# Mutating an antibody Fv against the HMA domain of HIPP26

The target was the HMA domain of heavy metal-associated isoprenylated plant protein 26 (HIPP26) from Arabidopsis thaliana.

Target sequence: LQTVEIKVKMDCEGCERKVRRSVEGMKGVSSVTLEPKAHKVTVVGYVDPNKVVARMSHRTGKKVE

Starting Fv, with heavy (H:) and light (L:) chains each numbered sequentially: VH: QVQLQQSGAELARPGASVKLSCKASGYTFTGYQINWVKQRTGQGLEWIGEILILSGTTYYNEKFKGKATLTADKSSSTAYMQLSSLTSEDSAVYFCTRGNEDDPGSPSGYFYWGQGTLVTVSA VL: QAVVTQESALTTSPGETVTLTCRSSTGAVTTLDYANWVQEKPDHLFTGLIGGTSNRLPGVPARFSGSLIGDKAALTITGAQTEDEAIYFCALLFDSADVFGGGTKLTVL

Predicted structure:
Amino acid sequence: LQTVEIKVKMDCEGCERKVRRSVEGMKGVSSVTLEPKAHKVTVVGYVDPNKVVARMSHRTGKKVE
Amino acid sequence: QVQLQQSGAELARPGASVKLSCKASGYTFTGYQINWVKQRTGQGLEWIGEILILSGTTYYNEKFKGKATLTADKSSSTAYMQLSSLTSEDSAVYFCTRGNEDDPGSPSGYFYWGQGTLVTVSA
Amino acid sequence: QAVVTQESALTTSPGETVTLTCRSSTGAVTTLDYANWVQEKPDHLFTGLIGGTSNRLPGVPARFSGSLIGDKAALTITGAQTEDEAIYFCALLFDSADVFGGGTKLTVL
């Protein structure tokens, strides 16, 4: 079980929707928590952190870390 | 095989509420979101909103905020949409849909469709 | 509010290649708009064909393909068949809302 913390800018409600949608359906994900003011997304699950970051970046077009 | 089985037709009076159901089978319900779509006679399709089943998070088309409420029951693999304060403008066929999970795609989308539920609002 | 525009109607013949387009009022359609194509046949029979611009749903005939052409999303039917006569909707998945086009009625004669 992994906890992945990702830095990504989410300065609008549509941006938050797009970020959440990018990872919530990913296999192995148990929870997704968004903290927009902190530019943080927390993904918990049996997941490869590198795949989570890559998927979010690919599906949102945003810079993620 | 992915299937979305929707509840039967509804006849309601103005001001009433109806709750439509969409029972999913053939896949892991929590792994996908469910969209709801409205089709009025002779008109195109309108996106009502979505519910991300894992978290229960909902997003609505601004037009339908206060009109539609999306919920889900994970134990029965069933998504619901309640339409409140019905008017004749709410008479339509309503669909639940699910997307396809795929590397270049999104978990959201409109690949699998329920058969639709007719809602008729008449005085 | 974004508007998604499609041809109202197109006519083709069996065996011909036809391309339906999907334009966004907000600008050029990109892969980040996740264009979807859906087929409607009589009695509200909806079937998803394409999602994420070009990803065909398994079981959808190979003659259906999705792409970006210029500023628009496109659905191409290579070798149209009579059973392809239907209404085709595109949807663009914008950040705050998904928006459907008005649909294209395809006639195959």

All structures and binding changes described here came from computation on predicted interfaces, and none was measured.

## H:L52F/H:P104F

H:L52 in CDR-H2 lay against target R20, R21 and E24 (target residues carry no prefix), while H:P104 in CDR-H3 grazed H58. The predicted effect on affinity was beneficial, and this mutant became the current lead.

H:F52 kept the same neighbours, H:F104 settled against R55, and H:S55 and H:Y59 gained hydrogen bonds to R20. Aromatic rings offer broad surfaces to arginine side chains, so either mutation could have helped.

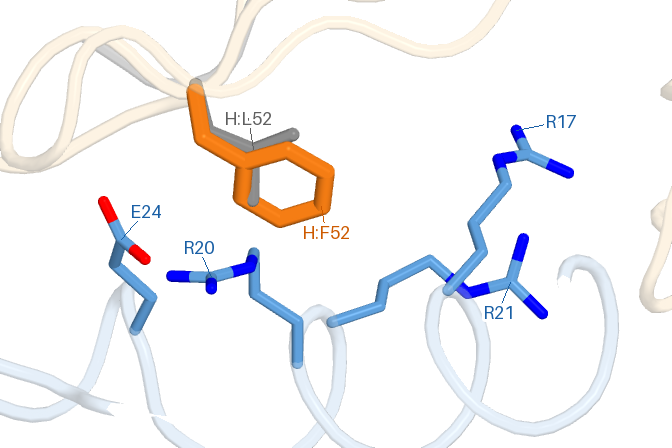
H:L52F, with the old side chain in gray, the new one in orange, and target R17, R20, R21 and E24 in blue. These views use one predicted model apiece and draw its polar contacts as dashes; the discussion ignores those that don't recur across predictions.

## H:F52I/H:L54W/H:Y59W/H:F104L

H:F52 covered R20, R21 and E24, and H:L54 touched E24, V29 and S30. H:Y59 lay along E13, R17 and R20, and H:F104 met R55. Following these mutations, the Fv was predicted to bind far more weakly than the current lead.

It could not be placed reliably on the target, leaving the cause unclear.

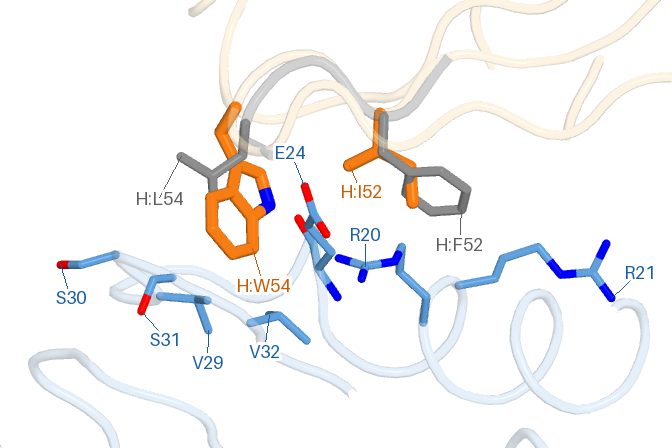
H:L54W and H:F52I overlaid on the earlier pose, with target R20, R21, E24 and V29 to V32.

## H:S55T/H:F104D

H:S55 hydrogen-bonded to R20 and E24, and H:F104 rested on R55. On this prediction, the pair would make binding weaker.

Threonine preserved the hydrogen bonds, but H:D104 only skimmed R55 and R59, and H:L54 lost V29. A complementary charge at H:104 apparently could not replace the ring's packing, although the branched threonine may also have cost something.

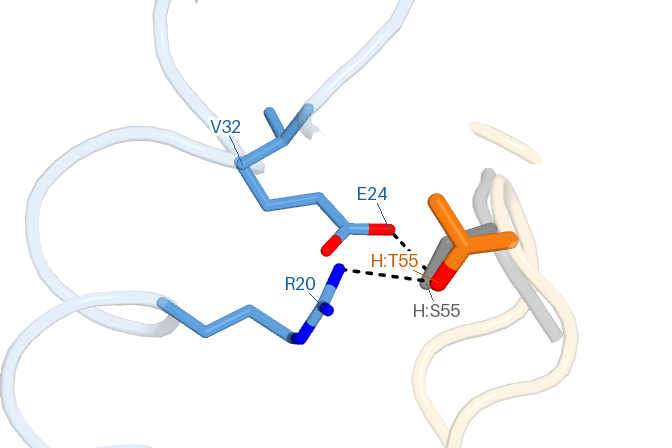
H:S55T beside target R20, E24 and V32.

## H:G31L/H:L54F

H:G31 in CDR-H1 brushed G25, while H:L54 sat against E24, V29 and S30, where a target loop runs into a strand. Set against the current lead, this mutant's computed binding was far inferior.

H:L31 added no contact. H:F54 exchanged V29 for S31, and the distant L:F94 and L:D95 lost their backbone hydrogen bonds to R17, suggesting that the larger ring shifted the whole fit.

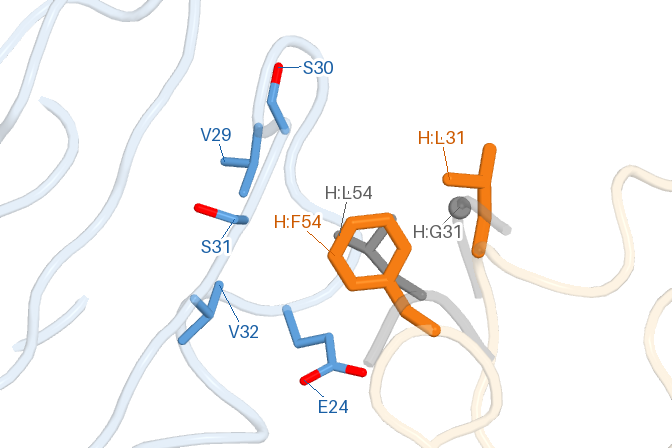
H:L54F and H:G31L with target E24 and V29 to V32.

## H:F52Y/H:L54F/H:E101R/H:G105S

H:F52 and H:L54 flanked E24. In CDR-H3, H:E101 had no steady partner, and the H:G105 backbone bonded to R59. The expected effect on affinity was strongly detrimental.

H:R101 reached the backbone of E24 and M26, and H:S105 retained the R59 bond. However, H:Y52 lost R21, H:F54 touched only S31, and H:S55 lost its bonds to R20 and E24. The new contacts probably could not repay this disruption of CDR-H2.

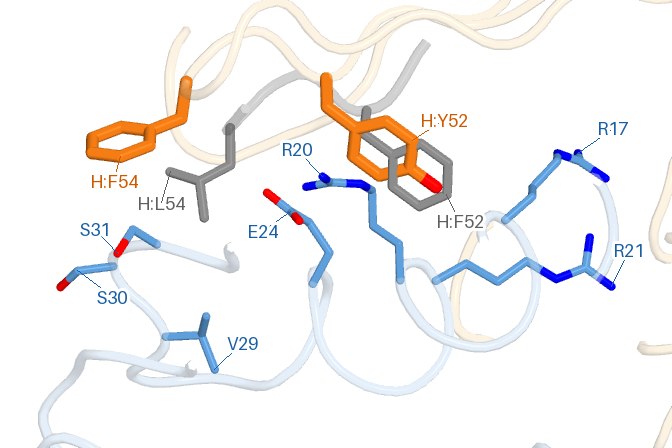
H:F52Y and H:L54F with target R17, R20, R21, E24 and V29 to S31.

## H:T57V/L:D95S

H:T57 leaned on R20. L:D95 in CDR-L3 touched G14, formed a salt bridge with K18 and bonded to R17 through its backbone. Following these mutations, the modelled Fv bound more strongly, and both were carried forward.

H:V57 still met R20, and L:S95 kept everything except the salt bridge. Valine may suit the arginine's aliphatic stem, or serine may be cheaper to desolvate than aspartate; the contacts alone did not explain the gain.

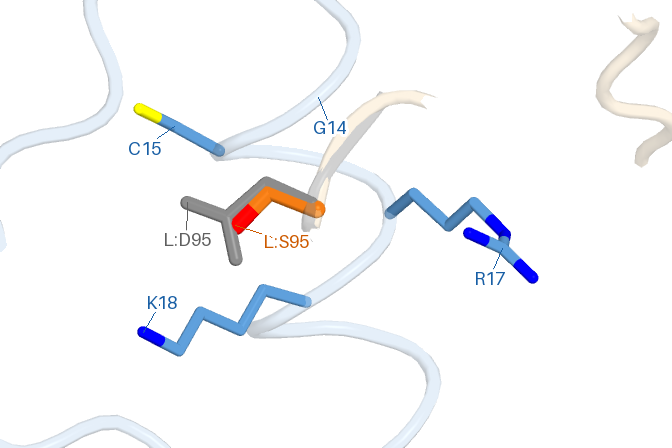
L:D95S beside target G14, C15, R17 and K18.

## H:L54Y/H:Y59S

H:L54 contacted E24, V29 and S30, while H:Y59 spanned E13, R17 and R20 and hydrogen-bonded to R20. On this prediction, the mutations would make binding much weaker.

No dependable pose emerged. Plausibly, tyrosine crowded the strand while serine removed a broad contact with the helix.

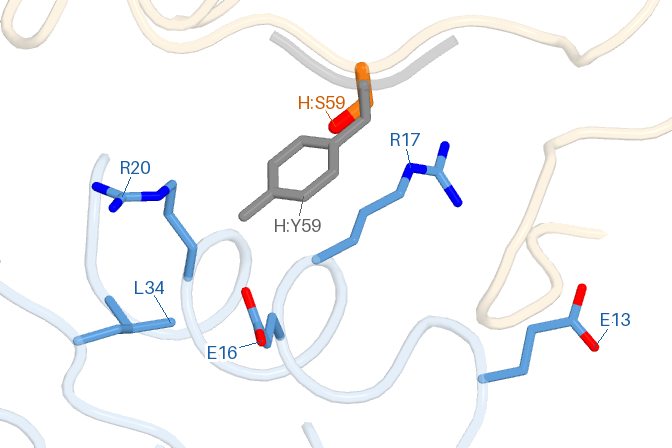
H:Y59S with target E13, E16, R17, R20 and L34.

## H:N35D/H:V57T/H:F104R/L:Y34L

H:N35 grazed R17, H:V57 touched R20, and H:F104 lay on K51 and R55. L:Y34 in CDR-L1 rested against R59 and bonded to its backbone. Beside the current lead, this mutant's predicted binding was far inferior.

H:T57 still reached R20, but the other new residues found no stable partners, and H:P107 lost R59. The hold on this helix probably failed because leucine lacked tyrosine's reach and hydroxyl, and arginine faced like charges.

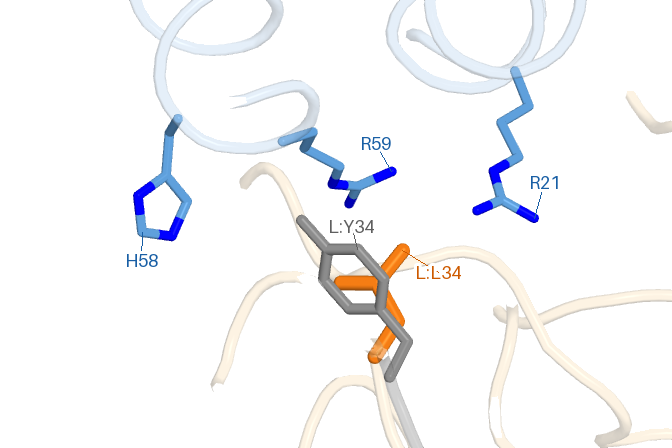
L:Y34L with target R21, H58 and R59.

## H:E50G/L:A97W

H:E50 formed a salt bridge with R17, which L:A97 only brushed. The computed effect on affinity was severely detrimental.

The complex was too uncertain to read contacts from. Removing a countercharge for R17 was a likely cause, though tryptophan could also have crowded that site.

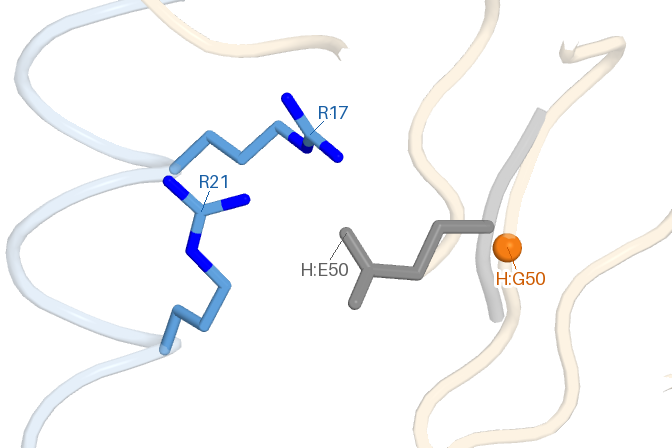
H:E50G overlaid on the earlier pose, with target R17 and R21.

## H:V57Q/L:L93W

H:V57 sat against R20, and L:L93 lay just within reach of R21. Following these mutations, the Fv was expected to bind much more weakly.

Yet H:Q57 kept R20, L:W93 pressed against R21, and H:E50 gained a salt bridge to R21. These contacts did not explain the loss.

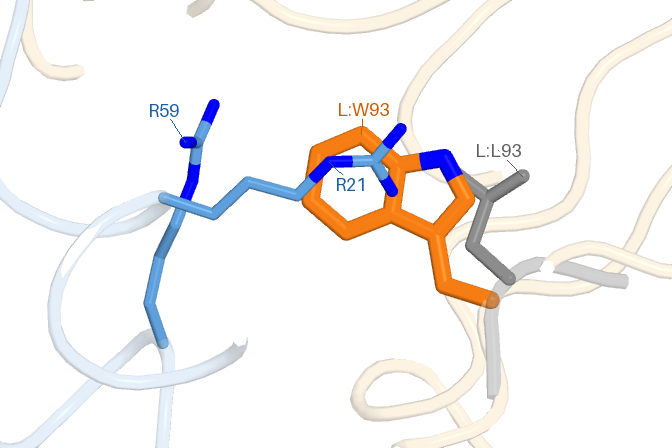
L:L93W with target R21 and R59.

## H:E50A/H:S55G

H:E50 paired with R17, and H:S55 hydrogen-bonded to R20 and E24. On this prediction, trimming both would make binding far weaker.

No trustworthy placement was found. The mutations removed a carboxylate and a hydroxyl, which presumably left this charged helix short of polar partners.

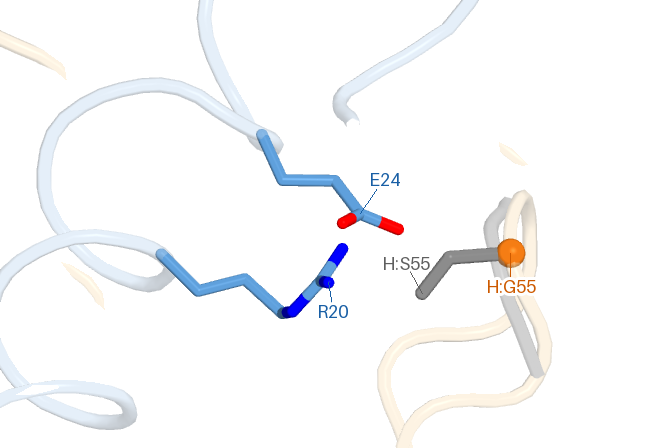
H:S55G overlaid on the earlier pose, with target R20 and E24.

## H:L54W/L:S96D

H:L54 nestled against E24, V29 and S30, while L:S96 skimmed G14 and R17. Compared with the current lead, modelled binding was greatly inferior.

H:W54 touched S30 and bonded to its backbone but left E24 and V29, and H:S55 lost its bond to R20. L:D96 merely grazed G14. Again, an aromatic at H:54 seemed unable to fit where leucine had.

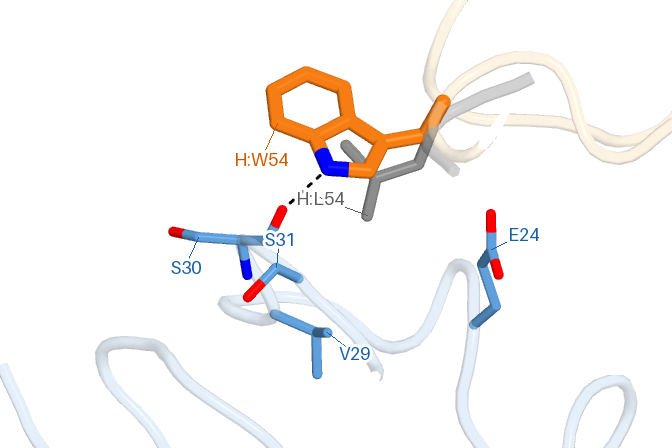
H:L54W with target E24, V29, S30 and S31.

## H:D103E/H:G105L/L:Y34I/L:F94L

H:D103 lightly touched R55 and R59, H:G105 and L:Y34 hydrogen-bonded with R59, and the L:F94 backbone bonded to R17. The predicted effect on affinity was detrimental.

H:E103 gained a backbone bond to R59 and H:L105 met H58, but the earlier R59 bonds disappeared, as did the CDR-L3 backbone bonds to R17. Losing the light-chain aromatics may have outweighed any gain in CDR-H3.

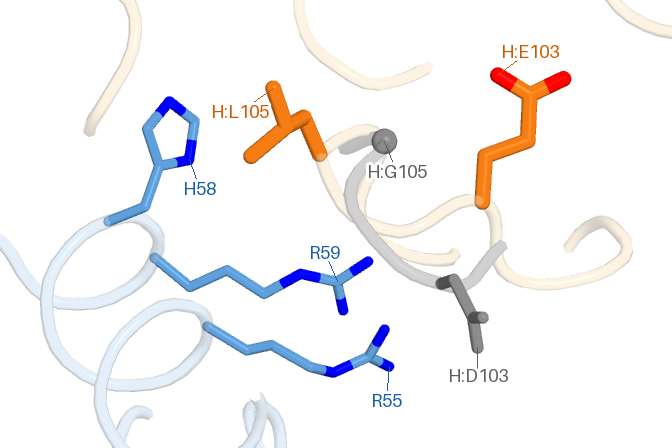
H:G105L and H:D103E with target R55, H58 and R59.

## H:Q33E/H:L54F/H:G105D/L:D98E

H:Q33 brushed R21, E24 and G25, and H:L54 touched E24, V29 and S30. The H:G105 backbone bonded to R59, and L:D98 bridged R17 and R21. Following these mutations, the Fv was computed to bind far more weakly.

L:E98 kept the salt bridges and H:D105 bonded to H58, but H:E33 put a negative charge beside E24. H:F54 again lost V29, and H:S55 lost some hydrogen bonding. Repulsion and crowding probably both contributed.

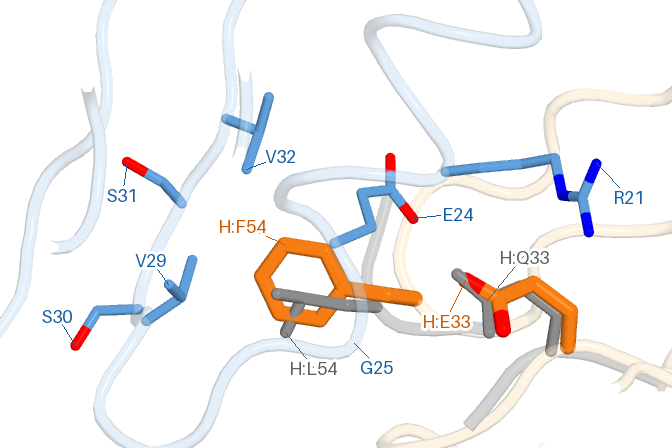
H:L54F and H:Q33E with target R21, E24, G25 and V29 to V32.

## H:G56D/H:G105Y/H:P107E/H:G109A

H:G56 and H:G109 had no lasting target contacts. H:G105 bonded to R59 through its backbone, and H:P107 leaned on the same arginine. On this prediction, the mutations would make binding stronger, and the mutant became the current lead.

H:E107 formed salt bridges with R21 and R59, while H:Y105 lay against H58 and made a backbone bond to it. The backbones of H:D103, H:F104 and H:S106 gained bonds to R59. H:D56 stayed free and H:A109 only grazed R21. A glutamate linking arginines from both helices was an attractive explanation, although no mutant isolated it.

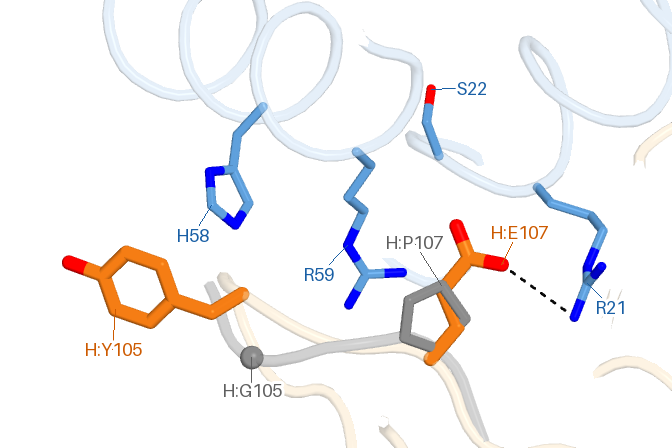
H:P107E and H:G105Y with target R21, S22, H58 and R59.

## H:E50G/H:Y105N/H:E107D/L:S95N

H:E50 bridged R17 and R21, H:E107 bridged R21 and R59, H:Y105 held H58, and L:S95 contacted G14, R17 and K18. Set against the current lead, this mutant's expected binding was far inferior.

H:G50 lost its partners, the shorter H:D107 reached only R21, and H:N105 scarcely met H58 or R59. L:N95 added a hydrogen bond to K18, apparently too little to offset the lost charge pairing and packing.

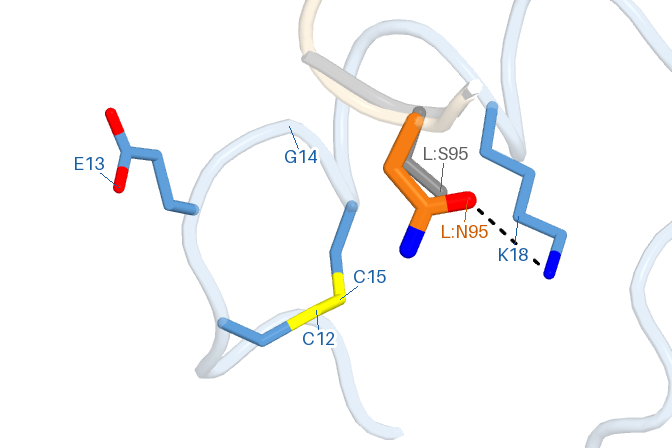
L:S95N with target C12 to C15 and K18.

## H:F52L/L:L93I

H:F52 covered R20, R21 and E24, while L:L93 brushed R21. The modelled effect on affinity was strongly detrimental.

H:L52 kept those neighbours, and L:I93 and L:L32 gained backbone bonds to K18. However, H:Y59 lost the R20 contacts that had first appeared alongside H:F52. The phenylalanine may therefore help organize this patch, although L:L93I could share the blame.

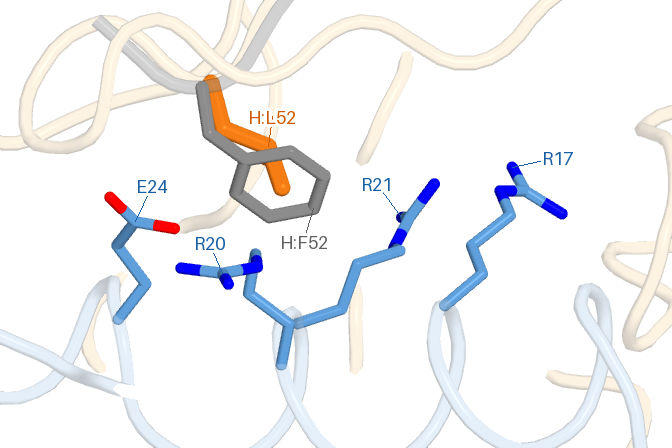
H:F52L with target R17, R20, R21 and E24.

## The final design and what the target favors

The best design carried H:L52F/H:G56D/H:T57V/H:P104F/H:G105Y/H:P107E/H:G109A/L:D95S and was predicted to bind far more strongly than the starting Fv.

Final sequence: VH: QVQLQQSGAELARPGASVKLSCKASGYTFTGYQINWVKQRTGQGLEWIGEIFILSDVTYYNEKFKGKATLTADKSSSTAYMQLSSLTSEDSAVYFCTRGNEDDFYSESAYFYWGQGTLVTVSA VL: QAVVTQESALTTSPGETVTLTCRSSTGAVTTLDYANWVQEKPDHLFTGLIGGTSNRLPGVPARFSGSLIGDKAALTITGAQTEDEAIYFCALLFSSADVFGGGTKLTVL

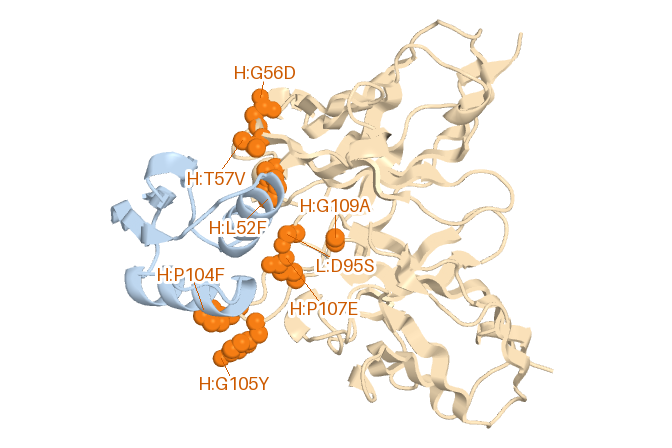
The whole final complex, with the target pale blue, the Fv pale orange and the mutated side chains as orange spheres.

The predictions favored well-placed acids facing target R17, R21 and R59: glutamate at H:50 and H:107, and aspartate at L:98. Around these they favored aromatics along the helices, with H:F52 and H:Y59 at R20, H:F104 across K51, A54 and R55, H:Y105 on H58, and L:Y34 bonding to the R59 backbone. Smaller residues completed the fit, namely leucine at H:54, serine at H:55 and L:95, and valine at H:57, while the CDR-H3 and CDR-L3 backbones held R59 and R17, respectively.

The predictions disfavored aromatics at H:54, removal of the H:50 carboxylate, charged residues at H:104, an acid beside E24, and replacement of H:F52, L:Y34 or L:L93. Because mutations always came in groups, each of these preferences remained an inference, best supported where it recurred, as at H:50 and H:54.